The surface we are looking at belongs to L-seryl-tRNA(Sec) selenium transferase from a Nitrospirota bacterium. On one side of it, a helix displays a patch of leucines. Beside that runs a loop with exposed backbone, leading into a strand where nonpolar side chains sit among glutamates. A three-helix minibinder of 63 residues lay across this surface.

The target sequence: MMEYLDEDRAVENIPTLKMLLQKPEKIRERAKKIALLLKRKVKAAKIELTEDTSKSGGGSLPEIEFPTYAVLISPDNISVNDLEERLRKGAPSIVARIKDNALLLDARTIREDEIGSLVKGVHAALY

The starting binder: SRAERKARLLARGERILARLRRGGSERAEAQRELLEVLIQFFRENDDDPRMVDAFERQLRKLQ

Predicted structure:
Amino acid sequence: MMEYLDEDRAVENIPTLKMLLQKPEKIRERAKKIALLLKRKVKAAKIELTEDTSKSGGGSLPEIEFPTYAVLISPDNISVNDLEERLRKGAPSIVARIKDNALLLDARTIREDEIGSLVKGVHAALY
Amino acid sequence: SRAERKARLLARGERILARLRRGGSERAEAQRELLEVLIQFFRENDDDPRMVDAFERQLRKLQ
């Protein structure tokens, strides 16, 4: 998980068995925490919880879809593409997907100890 | 015991992942095997059927 926020280590990000075996309820609780913190800190975007799928594909792994919970960020004043770029190029680097004109943060991939840095990074990208 | 079955299942999952990291493995076979491990794990360790249901659907598509 630090690898998602550490640009130097993102090149060979192969998921561990532990990440794949996370229970949905644990992921949902993490997504709710992230959404709550973002709603308190960020007013320039709409923050929503959603169900989605994580995919294991990338490099040598077979593509398997995992039910997950995610946070959607719909910025008010910049494009979703601009938000994605700012997050990816920021310090720490935050890699996220774009889905249906919103930025998607898959809670499966975000460690508890990364949440504070993530919330600060999103705030910095929007302000 | 349940603990022993879980340990064997986790070891199998780790072996599948290790094989994939070395490369050259047939992806469809590795995908099927990993899905089987995931199905068994969640069937025995999670009351919510959604994970098992999702993996079973994917396994059926491979067969």

Every structure here was generated by a model, and every effect on binding was predicted from those structures, with nothing measured. Each variant was built on the running best, initially the starting binder, and all replacements were in the binder.

## Positions 17, 31, 52 and 58

We begin with leucine 17 to alanine, glutamine 31 to threonine, valine 52 to leucine and glutamine 58 to tyrosine. The original leucine touched the target's own Leu17, the glutamines hydrogen-bonded to the backbone of target Glu63 and Glu65, and the valine had no steady partner.

Engineered into the starting binder, these replacements greatly loosened predicted binding. No reliable placement emerged, and we cannot single out a culprit.

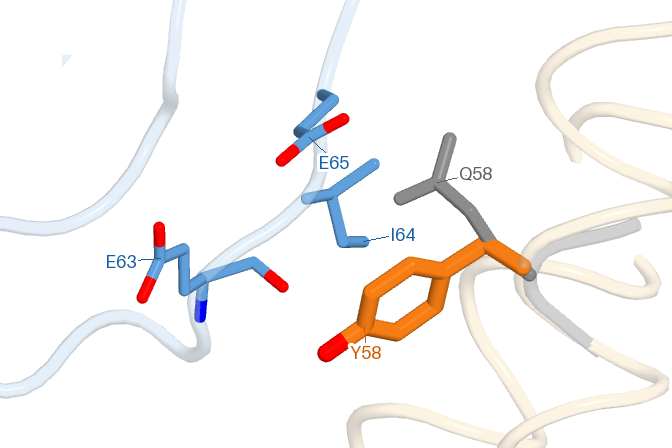
Glutamine 58 to tyrosine, overlaid on the earlier pose near target Glu63, Ile64 and Glu65, with the old side chain gray, the new orange and the target blue. Dashes in these pictures mark polar contacts in a single prediction; a bond that most other predictions lack is treated as absent in the text.

## Alanine at 50

Next came arginine 50 to alanine, in the third helix. The arginine formed a salt bridge with target Glu51 and lay against target Tyr69, hydrogen-bonding to it.

Introduced into the binder, alanine gave a lower computed affinity. It found no lasting contact, probably because a methyl group could not reach the target from here.

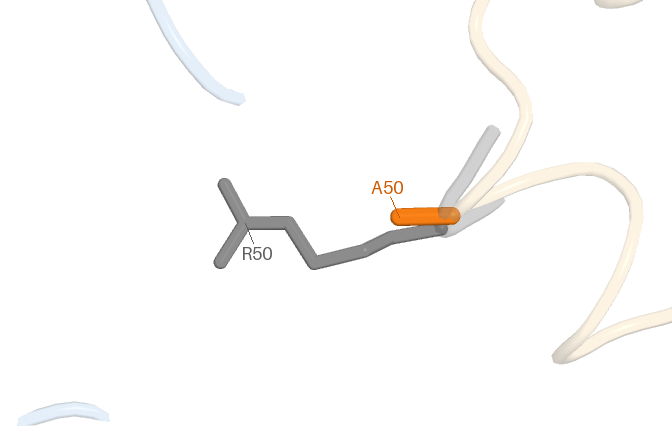
Arginine 50 to alanine, with the old binder overlaid on the new pose.

## Positions 17, 34, 41 and 46

This variant combined leucine 17 to isoleucine, leucine 34 to isoleucine, phenylalanine 41 to tyrosine and aspartate 46 to leucine. The first three had rested on target Leu17, Ile64 and Leu21 respectively, while the aspartate, in a loop, grazed target Pro24.

Against the running best, the variant lost heavily on predicted affinity. Although three replacements were chemically conservative, the model could not settle on a binding arrangement, leaving no contacts to explain the loss.

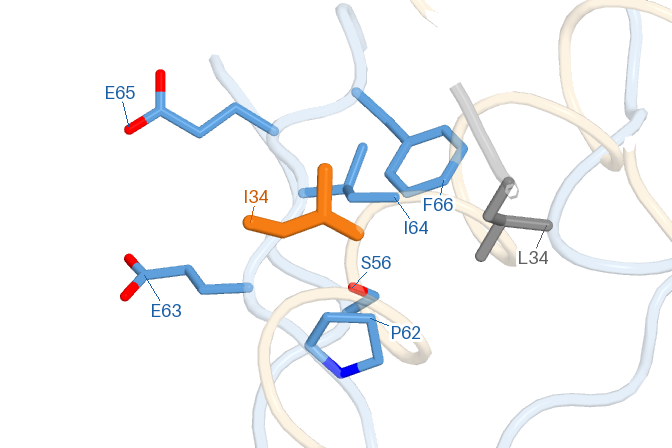
Leucine 34 to isoleucine, overlaid on the earlier pose near target Pro62, Ile64 and Phe66.

## Valine at 17

Leucine 17 to valine shortened the first-helix side chain that leaned on target Leu17.

The variant was predicted to bind about as strongly, and was not kept. Valine met target Leu61 instead, so one nonpolar contact apparently stood in for another.

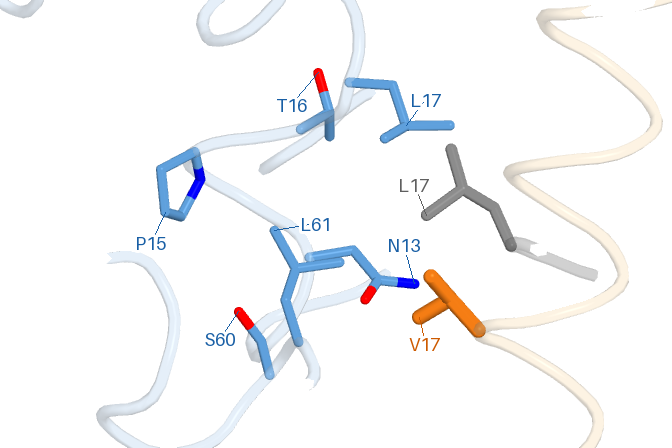
Leucine 17 to valine, among target Asn13, Leu17 and Leu61.

## Asparagine at 31

Now take glutamine 31 to asparagine, in the second helix. The glutamine lay against target Pro62 and Ile64 and hydrogen-bonded to the backbone of Glu63 between them.

With this replacement, affinity was expected to increase, and the variant became the running best. Asparagine kept the backbone bond with one methylene less. Meanwhile binder Arg27 gained a salt bridge to target Glu63, and binder Leu34 reached target Pro62. The shorter amide may have let the helix settle more snugly against the loop.

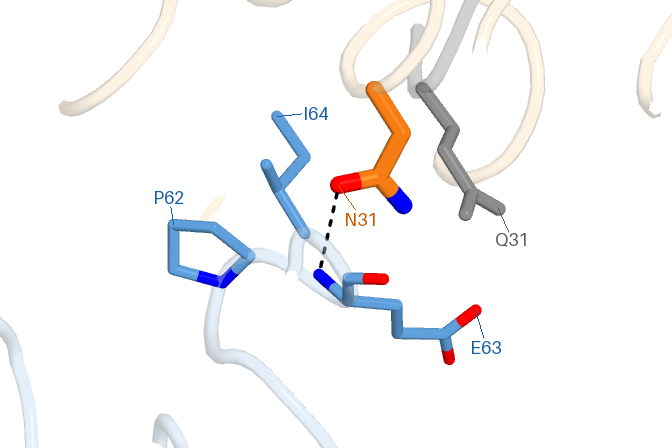
Glutamine 31 to asparagine, beside target Pro62, Glu63 and Ile64.

## Tyrosine at 21

Arginine 21 to tyrosine put a ring where the first helix touched target Ile14.

Introducing it left modelled affinity essentially unchanged, so the arginine stayed. Tyrosine held on to target Ile14, added Leu61 and hydrogen-bonded to the backbone of Pro15. Those extra contacts do not explain the tie.

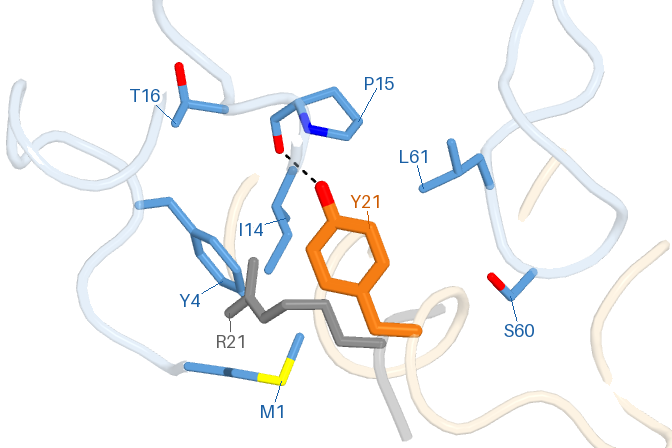
Arginine 21 to tyrosine, near target Ile14, Pro15 and Leu61.

## Phenylalanine at 58

In the third helix came glutamine 58 to phenylalanine. The glutamine lay along target Glu65 and hydrogen-bonded to its backbone.

Built into the running best, the ring loosened predicted binding severely. It touched target Glu63 and Ile64 but had no polar group to make that bond. Binder Arg27 and Asn31 also lost their polar links to target Glu63, suggesting that the disturbance spread to the neighbouring helix.

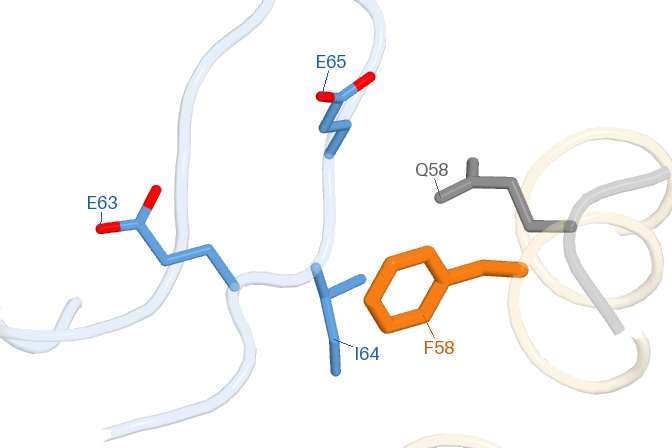
Glutamine 58 to phenylalanine, beside target Glu63, Ile64 and Glu65.

## Glutamate at 58

What about glutamine 58 to glutamate, which offered target Glu65 nearly the same shape with a negative charge?

This replacement gave a badly compromised computed affinity. The model retained a backbone hydrogen bond to target Glu65, but two carboxylates now sat close together, and binder Asn31 lost its bond to the target loop. Repulsion is the likely explanation, and a charged glutamate also lacks the amide's ability to donate a hydrogen bond.

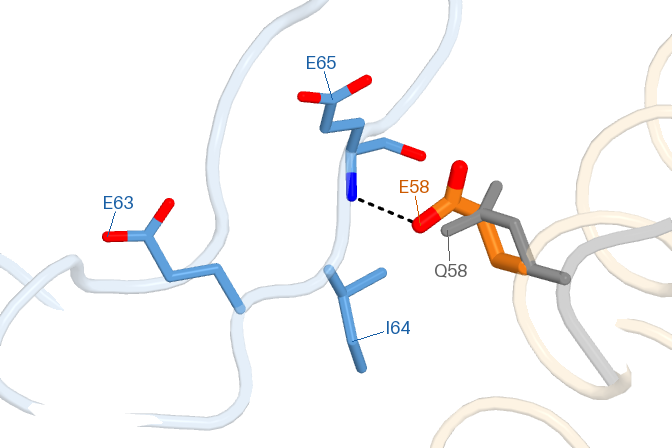
Glutamine 58 to glutamate, with target Glu63, Ile64 and Glu65.

## Leucine at 14

Back in the first helix, glutamate 14 to leucine changed a residue that rested on target Leu17.

Against the running best, this variant won on predicted affinity and was carried forward. Leucine kept that contact and extended to target Ala10, Asn13 and Ile14. This largely nonpolar patch probably suited a hydrocarbon better than a carboxylate, which is costly to take out of water.

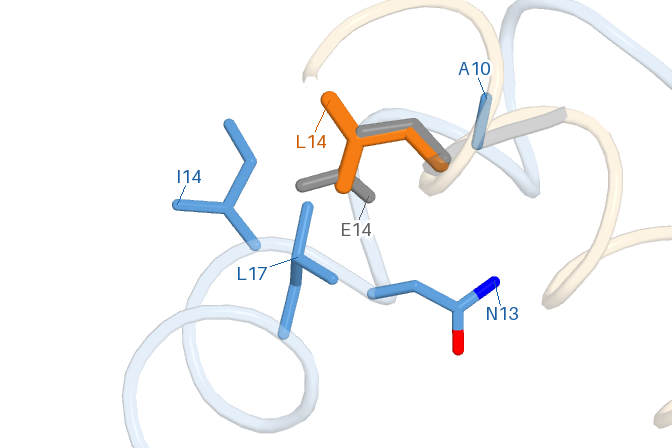
Glutamate 14 to leucine near target Ala10, Asn13, Ile14 and Leu17, with the old binder overlaid on the new pose.

## Positions 15, 17, 34 and 50

Here arginine 15 to histidine came with leucine 17 to isoleucine, leucine 34 to phenylalanine and arginine 50 to leucine. Position 15 had skimmed target Ala10, and 17 had touched target Asn13, Thr16, Leu17 and Pro62. Position 34 sat on target Pro62 and Ile64, while 50 engaged target Glu51, Pro67 and Tyr69.

The variant was predicted to bind more strongly and became the running best. Histidine met target Glu7, and isoleucine met target Asn13 and Leu61. Phenylalanine spanned target Leu17, Leu20 and Pro62, while the new leucine covered target Pro24 and Pro67. Broader nonpolar packing may have outweighed the lost salt bridge at 50, though no single replacement can take the credit.

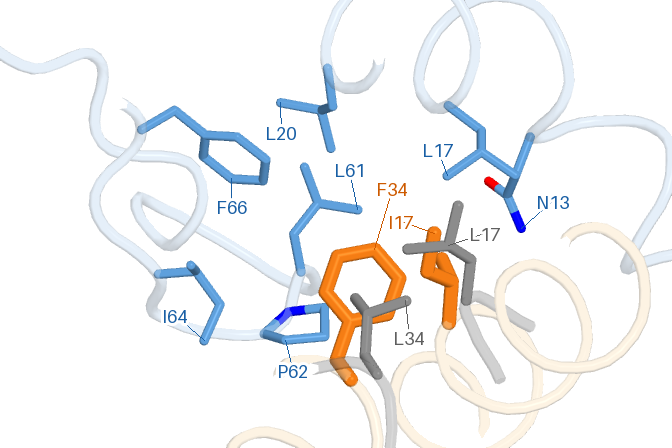
Leucine 17 to isoleucine and leucine 34 to phenylalanine, among target Asn13, Leu17, Leu20, Leu61 and Pro62.

## Leucine at 55

Phenylalanine 55 to leucine replaced a third-helix ring that lay on target Ile64 and Phe66.

With leucine there, affinity was expected to fall sharply. The smaller side chain only brushed target Ile64 and Glu65, and binder Leu50 came away from the target prolines. Being hydrophobic was apparently insufficient without the ring's reach.

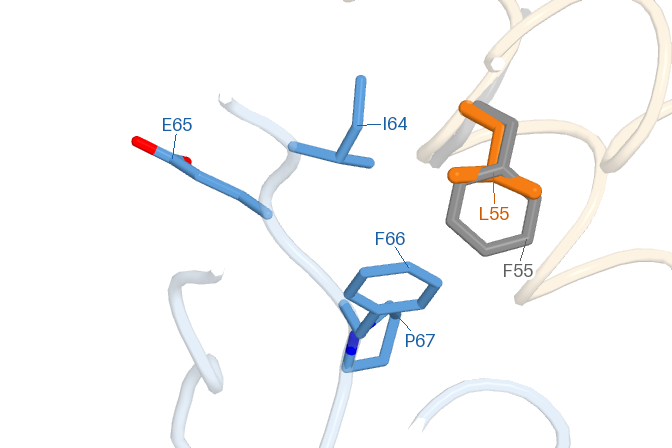
Phenylalanine 55 to leucine, facing target Ile64, Glu65, Phe66 and Pro67.

## Methionine at 50

Leucine 50 to methionine offered a longer, more flexible chain where the binder covered target Pro24 and Pro67.

Introducing it left predicted affinity about where it was, and leucine remained. Methionine kept both prolines and reached target Tyr69, a gain perhaps offset by the cost of ordering a flexible chain.

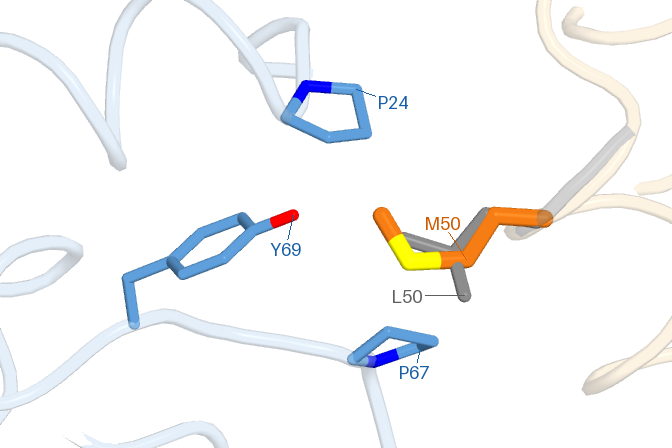
Leucine 50 to methionine, near target Pro24, Pro67 and Tyr69.

## Tyrosine at 58

Glutamine 58 to tyrosine now appeared alone, putting a hydroxyl-bearing ring in place of the amide bonded to target Glu65.

Engineered into the running best, it greatly weakened modelled binding. Tyrosine bonded to the backbone of target Glu63 instead and leaned on Ile64, while binder Ile17 and Leu20 lost target Leu61. A bulky ring bonding at a different spot probably shifted the wider fit.

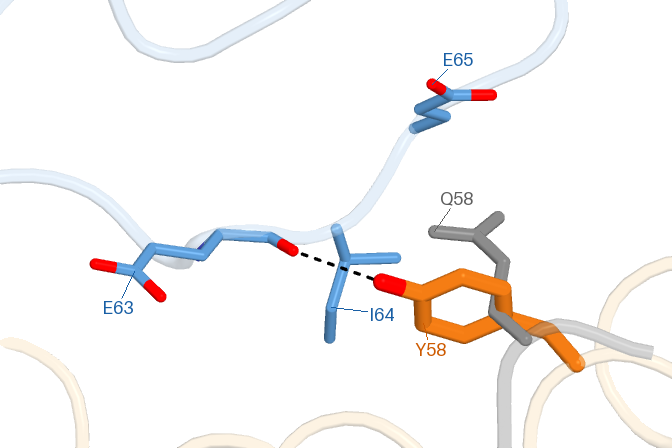
Glutamine 58 to tyrosine, alongside target Glu63, Ile64 and Glu65.

## Positions 16, 20, 50 and 58

The next variant joined isoleucine 16 to valine, leucine 20 to glutamine, leucine 50 to isoleucine and glutamine 58 to isoleucine. Position 16 had grazed target Pro62, 20 had covered target Leu61 and Pro62, 50 had covered target Pro24 and Pro67, and 58 had bonded to target Glu65.

Together they gave a far poorer computed affinity, with no trustworthy docking. Losing the amide at 58 is a plausible contributor, given the single replacements there, but it was not isolated here.

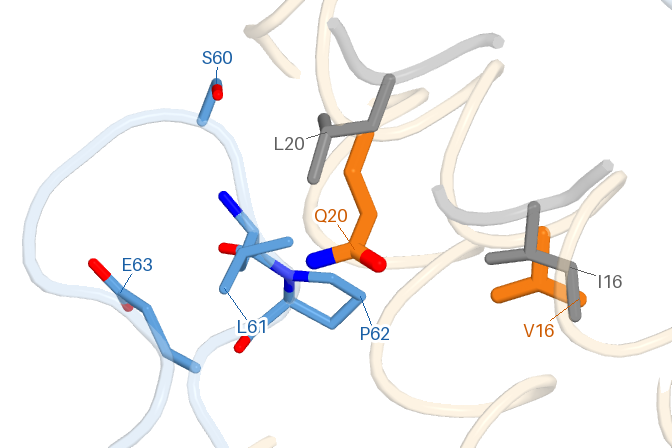
Leucine 20 to glutamine and isoleucine 16 to valine, overlaid on the earlier pose by target Ser60 through Glu63.

## Lysine at 42

Phenylalanine 42 to lysine placed a charge late in the second helix, where the ring touched target Leu21.

Against the running best, the variant lost on predicted affinity. Lysine hydrogen-bonded to that leucine's backbone, which was probably poor compensation for the nonpolar packing it gave up.

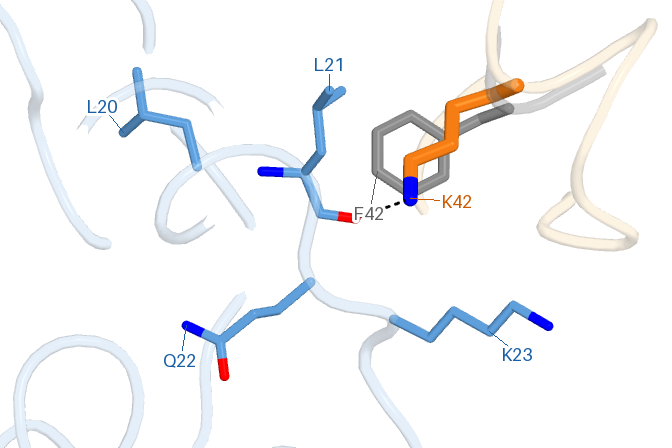
Phenylalanine 42 to lysine, near target Leu20, Leu21, Gln22 and Lys23.

## Histidine at 38

One helical turn earlier, leucine 38 to histidine changed a residue resting against target Phe66.

This variant was predicted to bind much less strongly. Histidine still touched that ring, but contacts along the first helix rearranged, with binder Leu14 leaving target Asn13 and binder Leu20 leaving target Leu61. Its polar nitrogens may have been poorly accommodated in such oily surroundings.

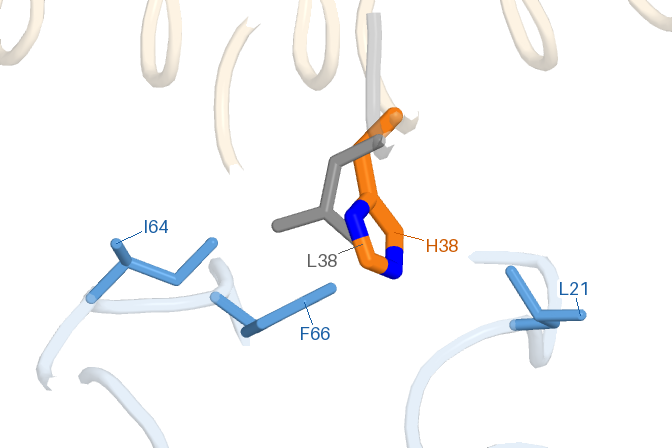
Leucine 38 to histidine, among target Leu21, Ile64 and Phe66.

## Positions 27, 34, 41 and 55

Arginine 27 to glutamine arrived with phenylalanine 34 to aspartate, phenylalanine 41 to glutamate and phenylalanine 55 to leucine. The arginine had bonded to the backbone of target Gly59 and Leu61 and paired with Glu63. Between them, the rings had covered target Leu17, Leu20, Leu21, Pro62, Ile64 and Phe66.

With these replacements, affinity was expected to drop steeply, and the binder's position became uncertain. Acids facing a hydrophobic patch were probably unfavourable, although leucine at 55 had already been very costly alone.

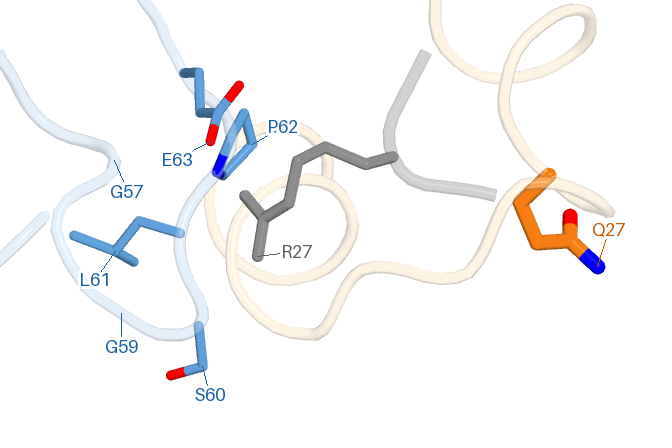
Arginine 27 to glutamine, overlaid on the earlier pose near target Gly59, Leu61 and Glu63.

## Positions 20, 31, 45 and 46

Now consider leucine 20 to valine, asparagine 31 to valine, asparagine 45 to tyrosine and aspartate 46 to serine. Position 20 had touched target Leu61 and Pro62, and 31 had bonded to target Glu63 and touched Ile64. The other two only skirted target Lys23 and Pro24.

Introducing the set left modelled affinity roughly unchanged, and it was not adopted. Binder Val20 met target Ser60 and Leu61, and binder Val31 lay on target Glu63 and Ile64 without the hydrogen bond. The tyrosine found no regular partner, and the serine grazed target Lys23. Compact packing at 31 may therefore suffice, unless the other replacements masked a loss.

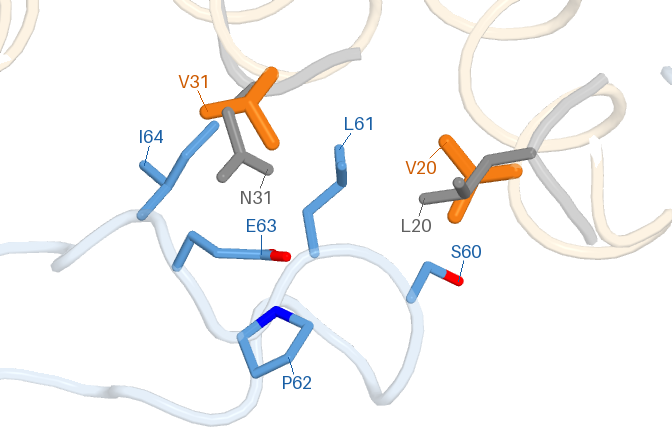
Asparagine 31 to valine and leucine 20 to valine, along target Ser60 through Ile64.

## Positions 19, 21, 31 and 42

This variant carried arginine 19 to glutamate, arginine 21 to glutamine, asparagine 31 to phenylalanine and phenylalanine 42 to histidine. Position 19 had lacked a steady contact, 21 had hydrogen-bonded to target Asn13 and Ser60, 31 had bonded to target Glu63, and 42 had rested on target Leu21.

Built into the running best, the combination loosened predicted binding greatly. Glutamate stayed unengaged, glutamine kept the bond to target Asn13 but traded Ser60 for Leu61, and histidine remained on target Leu21. Phenylalanine lay on target Pro62 and Ile64 without the backbone bond. Bulk at 31 and polarity at 42 are both suspects, but we cannot separate them.

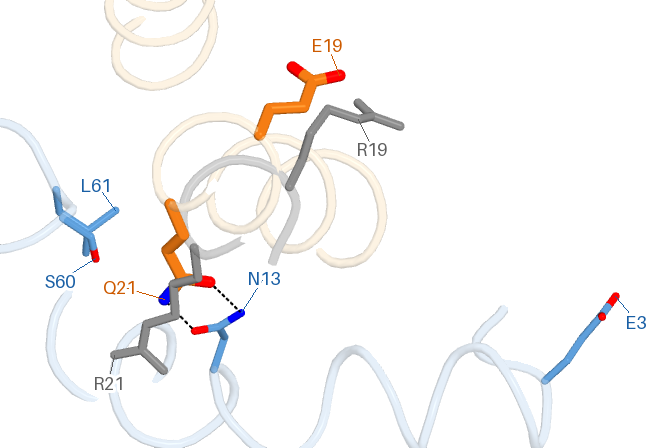
Arginine 21 to glutamine and arginine 19 to glutamate, near target Glu3, Asn13, Ser60 and Leu61.

## The design and its target

The overall best carried glutamine 31 to asparagine and glutamate 14 to leucine, plus the jointly introduced arginine 15 to histidine, leucine 17 to isoleucine, leucine 34 to phenylalanine and arginine 50 to leucine. It was predicted to bind far better than the starting binder, with a confidently modelled interface.

Its sequence: SRAERKARLLARGLHIIARLRRGGSERAEANREFLEVLIQFFRENDDDPLMVDAFERQLRKLQ

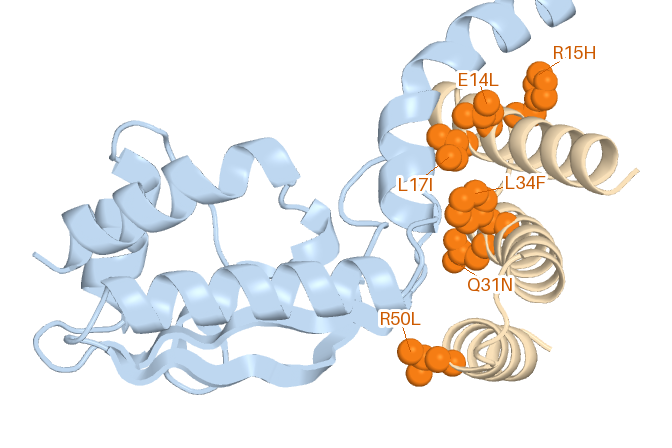
The whole final complex, with the target pale blue, the binder pale orange and side chains that differ from the start as orange spheres.

So what does this target want? The predictions favored a broad nonpolar face, with binder Leu14 against target Ile14 and Leu17, binder Leu38 against target Phe66, binder Phe42 on target Leu21, and the full ring of binder Phe55 over target Ile64 and Phe66. Binder Phe34 and Phe41 belonged to that face too, though neither was tested alone. At 50, leucine and methionine served about equally over the target prolines, while 17 tolerated valine and 21 tolerated tyrosine.

Along the target's loop and strand, the predictions favored polar side chains sized to meet the backbone. That meant glutamine at 58 above all, and the compact asparagine over glutamine at 31, with binder Arg27 also holding the loop in the models. They argued against rings or a negative charge at 58, polar residues at 38 and 42, a smaller side chain at 55, and trimming 50 to alanine.